# Antibody recognition of a ferritin-like protein

The target is a ferritin-like diiron domain-containing protein from Azotobacter beijerinckii.

Target sequence (residues cited without a chain label): MNGLVRCAYRRLELAHVYRDTANELYGEANTSNGGMAKFFKNKAYYEKIRANALLEMLAEAAYHNKPVGSQ

Starting antibody Fv (residues labelled VH or VL, numbered sequentially along each chain): VH: EVQLVESGGGLVQPGGSLRLSCAASGFTLSDYDMHWVRQAPGKGLEWVAYINTKYDVTSYADSVKGRFTISADTSKNTAYLQMNSLRAEDTAVYYCARGSDEPDDSDSYWGQGTLVTVSS VL: DIQMTQSPSSLSASVGDRVTITCRASQSIGFRLAWYQQKPGKAPKLLIYSFDNLKSGVPSRFSGSRSGTDFTLTISSLQPEDFATYYCQQNGIVTMRLTFGQGTKVEIK

Here is the predicted structure of the unmutated complex.
């Protein structure tokens, strides 16, 4: 498997991990109070942003017919 | 330059108390997760406690919950571990370690440790 | 709770050997696994973060890989300075806990 294909697969897998973690953290926030709820929401927000950034990069690469991580 | 310096270790009798300090330099303590990790002589690493001072969130290993309290004084850029009701099995080198707010980062900076010996 | 099962507990090897150390998570942990090297009397030193990213200054003979919940540290050609104890570490972002494997002592044959 060439390095460009492996790199794209890894980034997609990582995007899914960030998204799933964000959903779990939002769930913890919904059953928490005060500072704990804010803590989980903050962690979930950054996980979601990282997932979206990777998915957006993968979509841009596919649009230009380029592997993920190619610049 | 990031540095962490632990202090406050020593010899204490069972049931006694100690307070460990972790003086941080080269970064602002409140920007990072902080951990205490211990290592009994000849044994592996054991996580002890966690603090995030921005949200005032703490977490403890079951083995120390109720006996140890992690805290920080951001004006002194220093974290603390208050250890009460000490037992022989708490004998270890205690490290403080800096975590990151980034989920894909790991704790990358450790102090050199301070020895706590709990013995009659 | 997430448990990290590290194997082997110890190994003996010669300079130049390829060494592999495995760490298995009791459940899915994603990518948040680090590898540390520790020499006697010293604090642990980070080698690899996010399972396969080499920390700056770590020699390229060290590498990490993942298959599902199985993580591997590889030293492609063991050097005299690599005799140490190695630990995997999982960062529990949801649980606010760290979990270490029990360690692997690498000794000179």

All structures and binding outcomes here are computational predictions, and none has been measured.

## The heavy- and light-chain loops

Trial 1 makes VH p.Tyr55Glu/p.Val57Phe/p.Pro103Tyr. In CDR-H2, VH Tyr55 lies against the target's Lys38, Phe39 and Asn42, hydrogen-bonding to the last, while VH Val57 touches Met36 and Phe39. VH Pro103, in CDR-H3, meets Arg50. The variant ranks far worse than the start, and the model cannot place it reliably. Exchanging a ring for a charge beside Phe39 may be costly, as may crowding from the enlarged side chains.

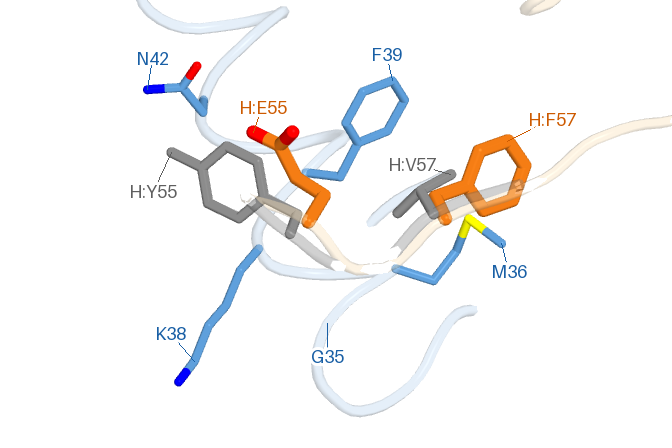
VH p.Tyr55Glu/p.Val57Phe laid onto the earlier pose near Met36, Lys38, Phe39 and Asn42, with old side chains gray, new ones orange and target residues blue. Here and below, any dashes link polar atoms that lie close in one sampled model; the text counts only contacts that most of the models share.

Trial 2 tests VL p.Arg32Tyr, replacing a CDR-L1 arginine that forms a salt bridge with Glu47. Predicted binding is about unchanged. The tyrosine touches Tyr18, Thr21 and Glu47 and hydrogen-bonds to the latter two, apparently an even trade for the ion pair.

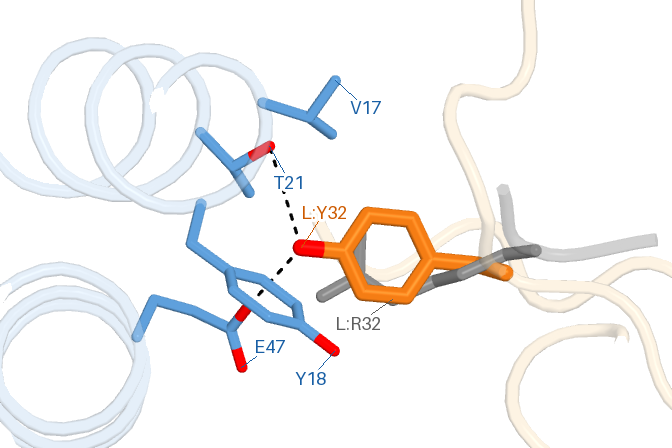
VL p.Arg32Tyr beside Val17, Tyr18, Thr21 and Glu47.

Trial 3 combines VL p.Asn53Thr/p.Ile93Leu/p.Met96Leu. VL Asn53, in CDR-L2, has no lasting contact; in CDR-L3, VL Ile93 touches Lys43 and Glu47, and VL Met96 touches Met36 and Phe39. It ranks about the same. VL Leu93 now meets Leu25 and Glu47, VL Leu96 keeps only Phe39, and the threonine stays free. Similar hydrophobic side chains seem acceptable here.

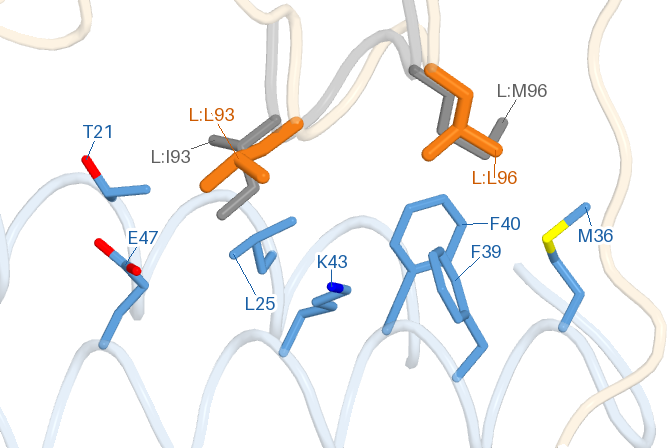
VL p.Ile93Leu/p.Met96Leu among Leu25, Met36, Phe39, Lys43 and Glu47.

Trial 4 joins VH p.Asp33Phe with VL p.Gly92Asp/p.Ile93Leu. VH Asp33, in CDR-H1, pairs with Lys43; VL Gly92 makes no regular contact, and VL Ile93 is against Lys43 and Glu47. This is a far poorer predicted binder, with no dependable pose. Since the leucine is tolerated in trial 3, suspicion falls on the lost salt bridge or the replaced glycine.

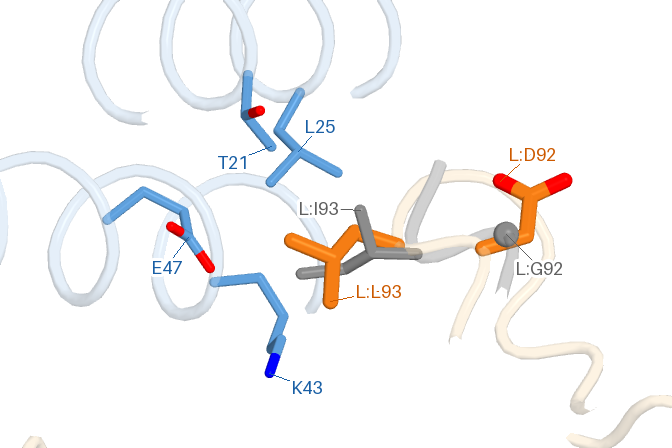
VL p.Gly92Asp/p.Ile93Leu near Thr21, Leu25, Lys43 and Glu47.

## The surfaces around Val17 and Phe39

The starting design is still the working design for trial 5, VH p.Tyr50Phe with VL p.Gly30Arg/p.Ser50Leu. VH Tyr50 (CDR-H2) rests on Phe39, VL Gly30 (CDR-L1) only grazes Val17, and VL Ser50 (CDR-L2) has no stable partner. The variant ranks better and becomes the working design.

VH Phe50 keeps the Phe39 contact, and VL Leu50 reaches Leu14. VL Arg30 lies along Val17, hydrogen-bonds to Thr21 and forms a salt bridge with Glu24. Elsewhere, VH Asp101 pairs with Lys43. The longer VL side chains plausibly help by reaching unused surface with matching chemistry, though no change is isolated.

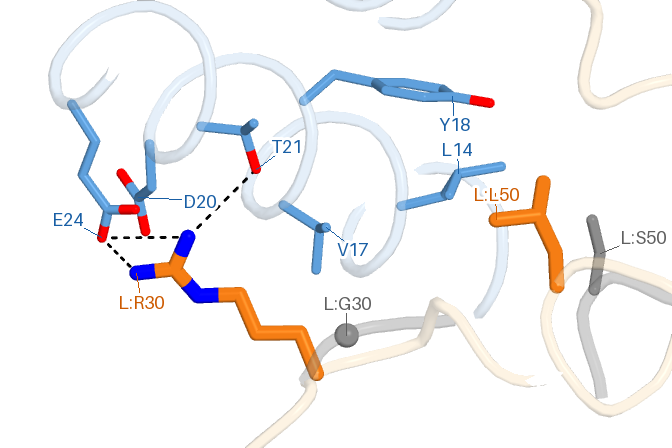
VL p.Gly30Arg/p.Ser50Leu facing Leu14, Val17, Thr21 and Glu24.

Trial 6 applies VH p.Phe50Tyr/p.Tyr55Ser/p.Asp101Asn. VH Phe50 touches Phe39, and VH Tyr55 covers Gly35, Lys38, Phe39 and Asn42. VH Asp101, in CDR-H3, has the Lys43 salt bridge and a backbone hydrogen bond with Arg50. The predicted effect is strongly negative, and the pose becomes uncertain. Serine is probably too small to replace the ring, and asparagine lacks the charge that suits Lys43.

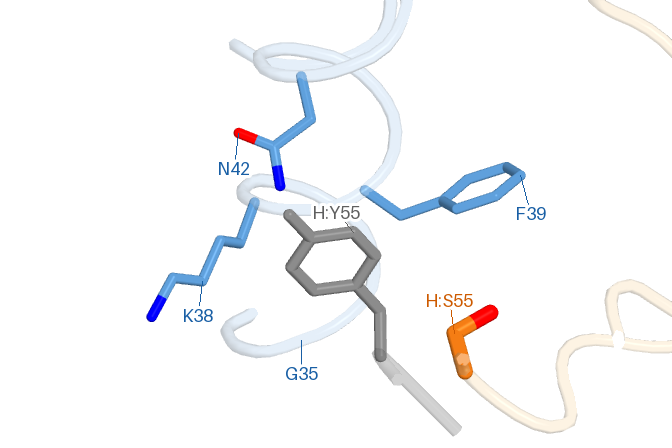
VH p.Tyr55Ser beside Gly35, Lys38, Phe39 and Asn42.

Trial 7, VH p.Tyr55Phe alone, removes the hydroxyl from a residue hydrogen-bonded to Asn42. The ranking hardly moves, and the change is not kept. Phenylalanine covers the same patch without the hydrogen bond, suggesting that the ring matters more than its hydroxyl.

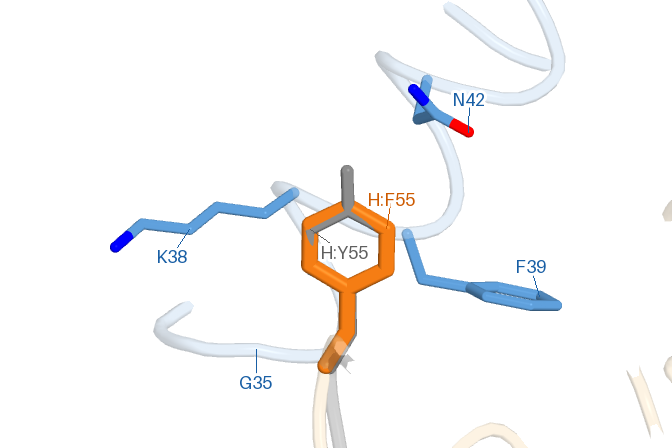
VH p.Tyr55Phe against Gly35, Lys38, Phe39 and Asn42.

## CDR-L1 and the heavy-chain contacts

Trial 8 brings together VH p.Pro103Leu and VL p.Phe31Thr/p.Arg32Ile. VH Pro103 touches Arg50, VL Phe31 lies over Glu13, Leu14 and Val17, and VL Arg32 pairs with Glu47. By the model, it is about as likely to bind as the working design. VH Leu103 reaches Tyr46, but both VL positions lose contact, and the salt bridge from VH Asp101 disappears. The contacts do not readily explain why these losses cost so little.

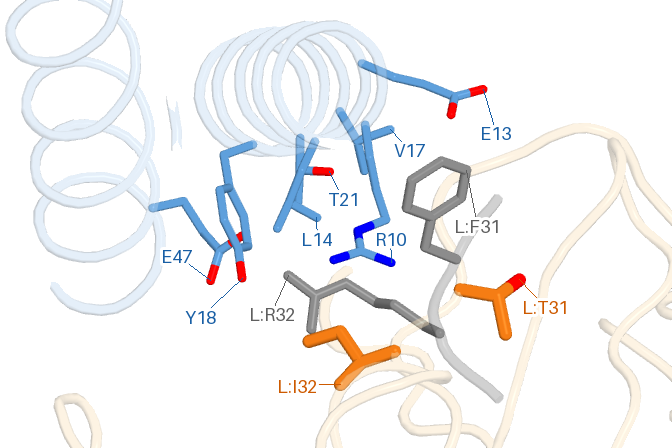
VL p.Phe31Thr/p.Arg32Ile near Glu13, Leu14, Val17 and Glu47.

In trial 9, VH p.Phe50Trp/p.Tyr55Leu/p.Pro103Leu alters both rings that touch Phe39, along with the proline at Arg50. The variant is predicted to bind far more weakly and has no trustworthy placement. With VH Leu103 tolerated in trial 8, the likelier causes are an oversized tryptophan or leucine's inability to mimic a flat ring.

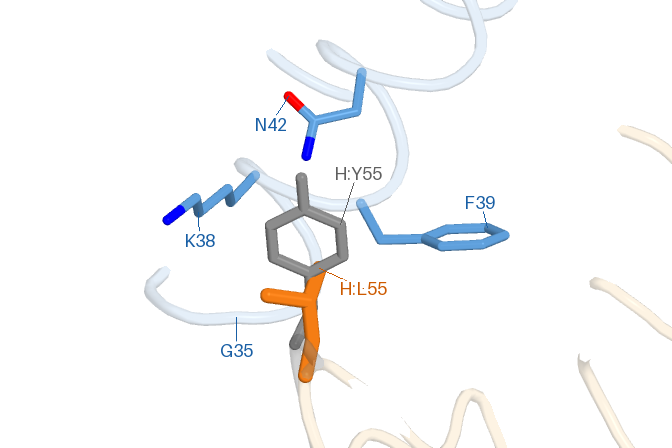
VH p.Tyr55Leu beside Gly35, Lys38, Phe39 and Asn42.

Trial 10 makes VL p.Phe31Arg/p.Arg32Tyr/p.Asp52Tyr. The original residues respectively cover Glu13, Leu14 and Val17, pair with Glu47, and pair with Arg10 from CDR-L2. It ranks far worse, without a well-defined complex. VL Tyr32 is harmless in trial 2, so a charge over hydrophobic Leu14 and Val17, or the loss of Arg10's partner, is more suspect.

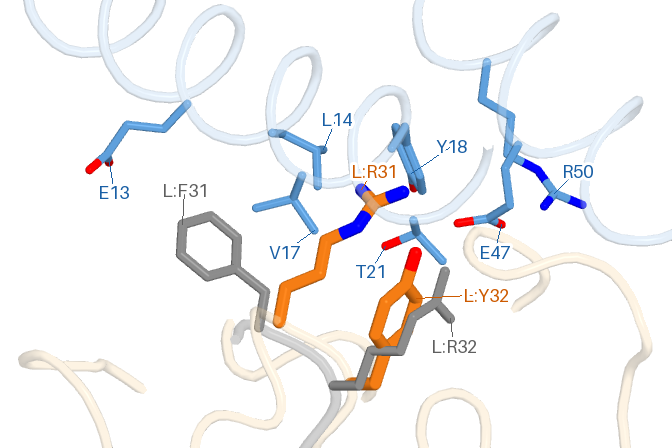
VL p.Phe31Arg/p.Arg32Tyr laid onto the earlier pose near Glu13, Leu14, Val17 and Glu47.

Trial 11 pairs VH p.Phe50Tyr/p.Tyr55Ser, both at Phe39, with VL p.Ile93Lys, where isoleucine now touches Leu25 and Glu47. The model finds binding much less likely and settles on no clear pose. The VH changes recur from trial 6 and may suffice to explain this, so the lysine cannot be judged separately.

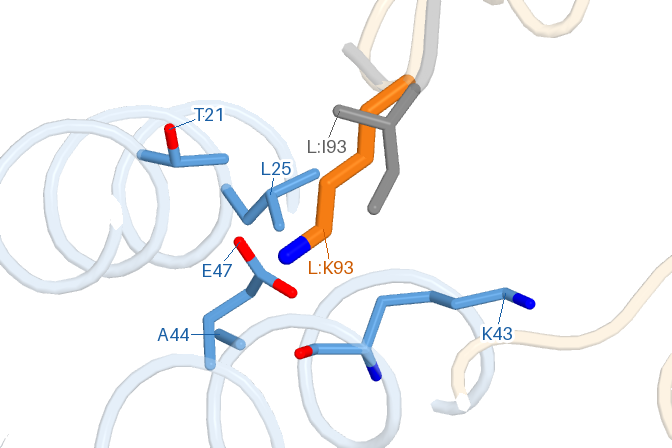
VL p.Ile93Lys laid onto the earlier pose near Thr21, Leu25, Lys43 and Glu47.

## CDR-H3 and the charged contacts

Trial 12 introduces VH p.Tyr55Phe/p.Pro103Leu/p.Asp105Glu. VH Tyr55 covers the patch from Gly35 to Asn42, VH Pro103 touches Arg50, and VH Asp105, also in CDR-H3, has no persistent contact. The result is a better predicted binder, and all three changes enter the working design.

VH Phe55 covers the same patch, and VH Leu103 meets Tyr46. VH Glu105 lies against Tyr18 and Arg50, with a hydrogen bond to the first and a salt bridge to the second. VH Glu102 takes over Lys43 from VH Asp101 and also contacts Tyr46 and Arg50. Glutamate's extra methylene at VH 105 plausibly supplies useful reach, but the gain belongs to the combination.

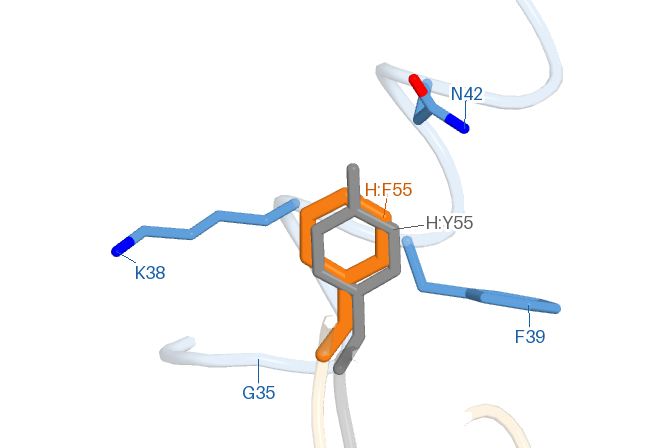
VH p.Tyr55Phe against Gly35, Lys38, Phe39 and Asn42.

Trial 13 tests VH p.Glu105Asp with VL p.Arg30Tyr/p.Leu50Gly. VH Glu105 engages Tyr18 and Arg50; VL Arg30 engages Val17, Thr21 and Glu24; VL Leu50 now has a backbone hydrogen bond with Arg10. The predicted effect is negative. The aspartate and glycine make no regular contact, the tyrosine keeps only Val17, and VH Glu102 loses its partners. The missing salt bridges probably contribute.

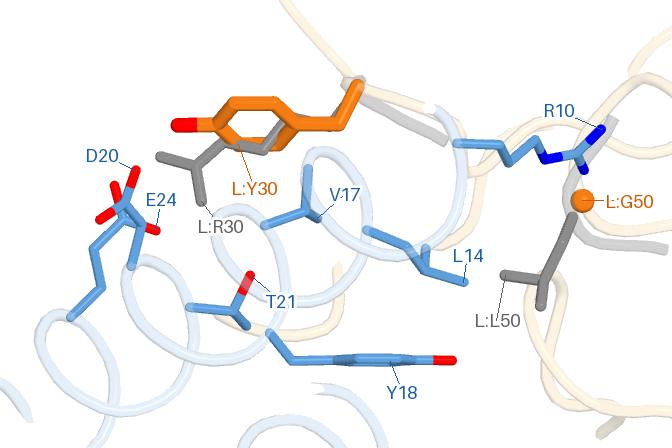
VL p.Arg30Tyr/p.Leu50Gly near Arg10, Leu14, Val17, Thr21 and Glu24.

Trial 14 combines VH p.Phe55Gln with VL p.Arg30His/p.Asn53Gln. These replace the ring beside Phe39, the arginine paired with Glu24, and an asparagine now hydrogen-bonded to Arg10. Much weaker binding is predicted. VH Gln55 retains Gly35, Lys38 and Phe39 but not Asn42, VL His30 touches only Val17, and VL Gln53 loses Arg10. Histidine, shorter and mostly uncharged, seems a poor substitute for arginine, though any of these losses could matter.

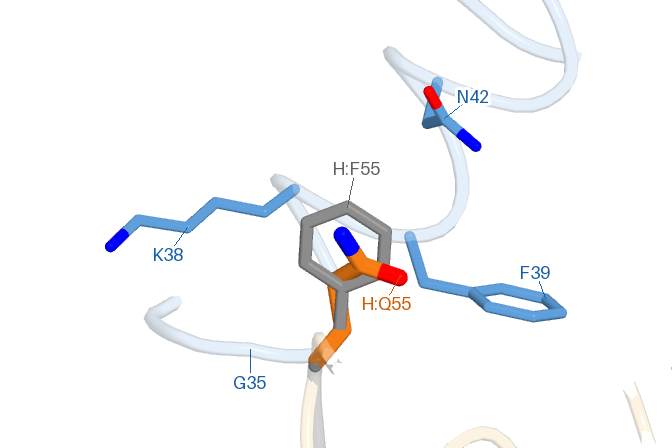
VH p.Phe55Gln beside Gly35, Lys38, Phe39 and Asn42.

Trial 15 makes VH p.Glu105Asp with VL p.Leu50Lys/p.Asp52Ala. VH Glu105 engages Tyr18 and Arg50, while both VL residues contact Arg10, the aspartate through a salt bridge. The variant ranks far worse, and its placement is unreliable. Removing an acid and adding a lysine near Arg10 may turn attraction into repulsion, on top of shortening Arg50's partner.

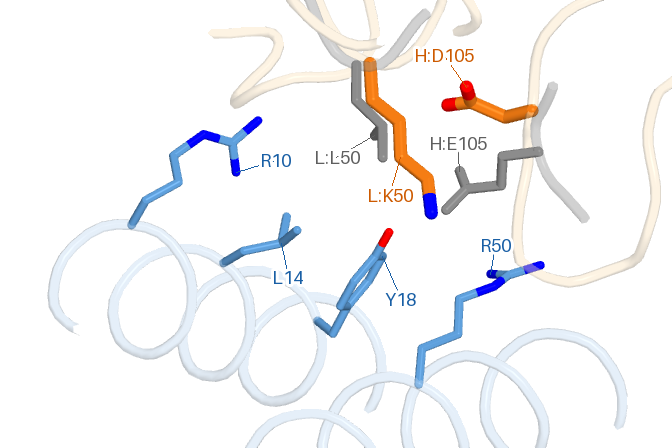
VH p.Glu105Asp and VL p.Leu50Lys laid onto the earlier pose near Arg10, Leu14, Tyr18 and Arg50.

## Around Glu47 and Phe39

Trial 16 returns to VL p.Arg32Tyr alone. In the present working design, this arginine pairs with Glu47 but also sits close to the positively charged Arg50. The variant is predicted to bind more tightly and is carried forward.

The tyrosine touches Val17, Thr21 and Glu47, hydrogen-bonding to the latter two, although VL Leu50 and VL Asn53 lose their hydrogen bonds with Arg10. Relief of repulsion from Arg50 may explain why a change that is neutral in trial 2 helps in this setting.

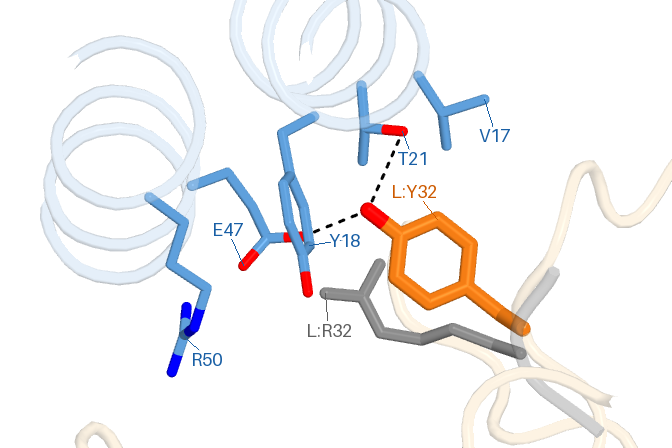
VL p.Arg32Tyr among Val17, Tyr18, Thr21, Glu47 and Arg50.

Trial 17 applies VH p.Asn52Leu/p.Phe55Tyr with VL p.Phe31Tyr. Both VH residues, in CDR-H2, touch Phe39, and VL Phe31 covers Glu13, Leu14 and Val17. This is a far poorer predicted binder, with no credible pose. Tyrosine serves at VH 55 in earlier designs, so a misfitting leucine or the added hydroxyl at VL 31 is the likelier cause.

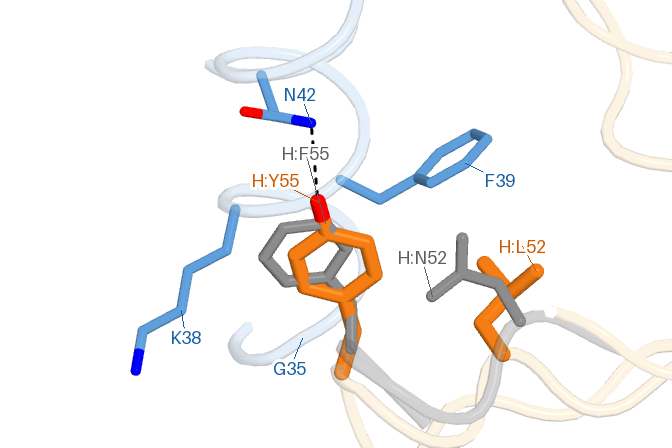
VH p.Asn52Leu/p.Phe55Tyr near Gly35, Lys38, Phe39 and Asn42.

## What the target asks of a binder

The best design is that of trial 16, which ranks far better than the start and has a confidently predicted interface. It carries VH p.Tyr50Phe/p.Tyr55Phe/p.Pro103Leu/p.Asp105Glu and VL p.Gly30Arg/p.Arg32Tyr/p.Ser50Leu.

Final sequence: VH: EVQLVESGGGLVQPGGSLRLSCAASGFTLSDYDMHWVRQAPGKGLEWVAFINTKFDVTSYADSVKGRFTISADTSKNTAYLQMNSLRAEDTAVYYCARGSDELDESDSYWGQGTLVTVSS VL: DIQMTQSPSSLSASVGDRVTITCRASQSIRFYLAWYQQKPGKAPKLLIYLFDNLKSGVPSRFSGSRSGTDFTLTISSLQPEDFATYYCQQNGIVTMRLTFGQGTKVEIK

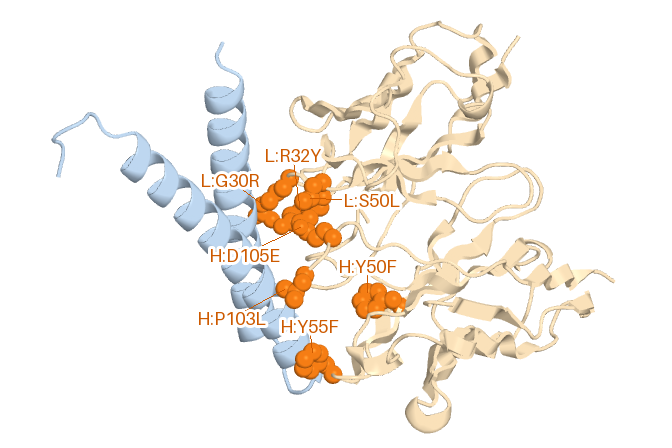
The whole final complex, with the target pale blue, the binder pale orange and side chains that differ from the start shown as orange spheres.

The predictions favor largely hydrophobic cover for the helical surface around Met36 and Phe39, from VH Phe50, VH Val57, VL Met96 and an aromatic ring at VH 55, whose hydroxyl is dispensable. Nonpolar side chains also suit Tyr46 (VH Leu103) and Leu25 (VL Ile93 and VL Val94).

They also favor opposite charges with enough reach: VH Asp33 for Lys43, VH Glu105 for Arg50, VL Asp52 for Arg10 and VL Arg30 for Glu24. At VL 32, near both Glu47 and Arg50, the preferred residue is an uncharged tyrosine that hydrogen-bonds to Thr21 and Glu47.

The predictions argue against non-aromatic residues at VH 55, removing or shortening those charged partners, and placing positive charge near Arg10 or Arg50. These warnings rest mostly on combined changes, so they are less certain than the isolated gain from VL Tyr32.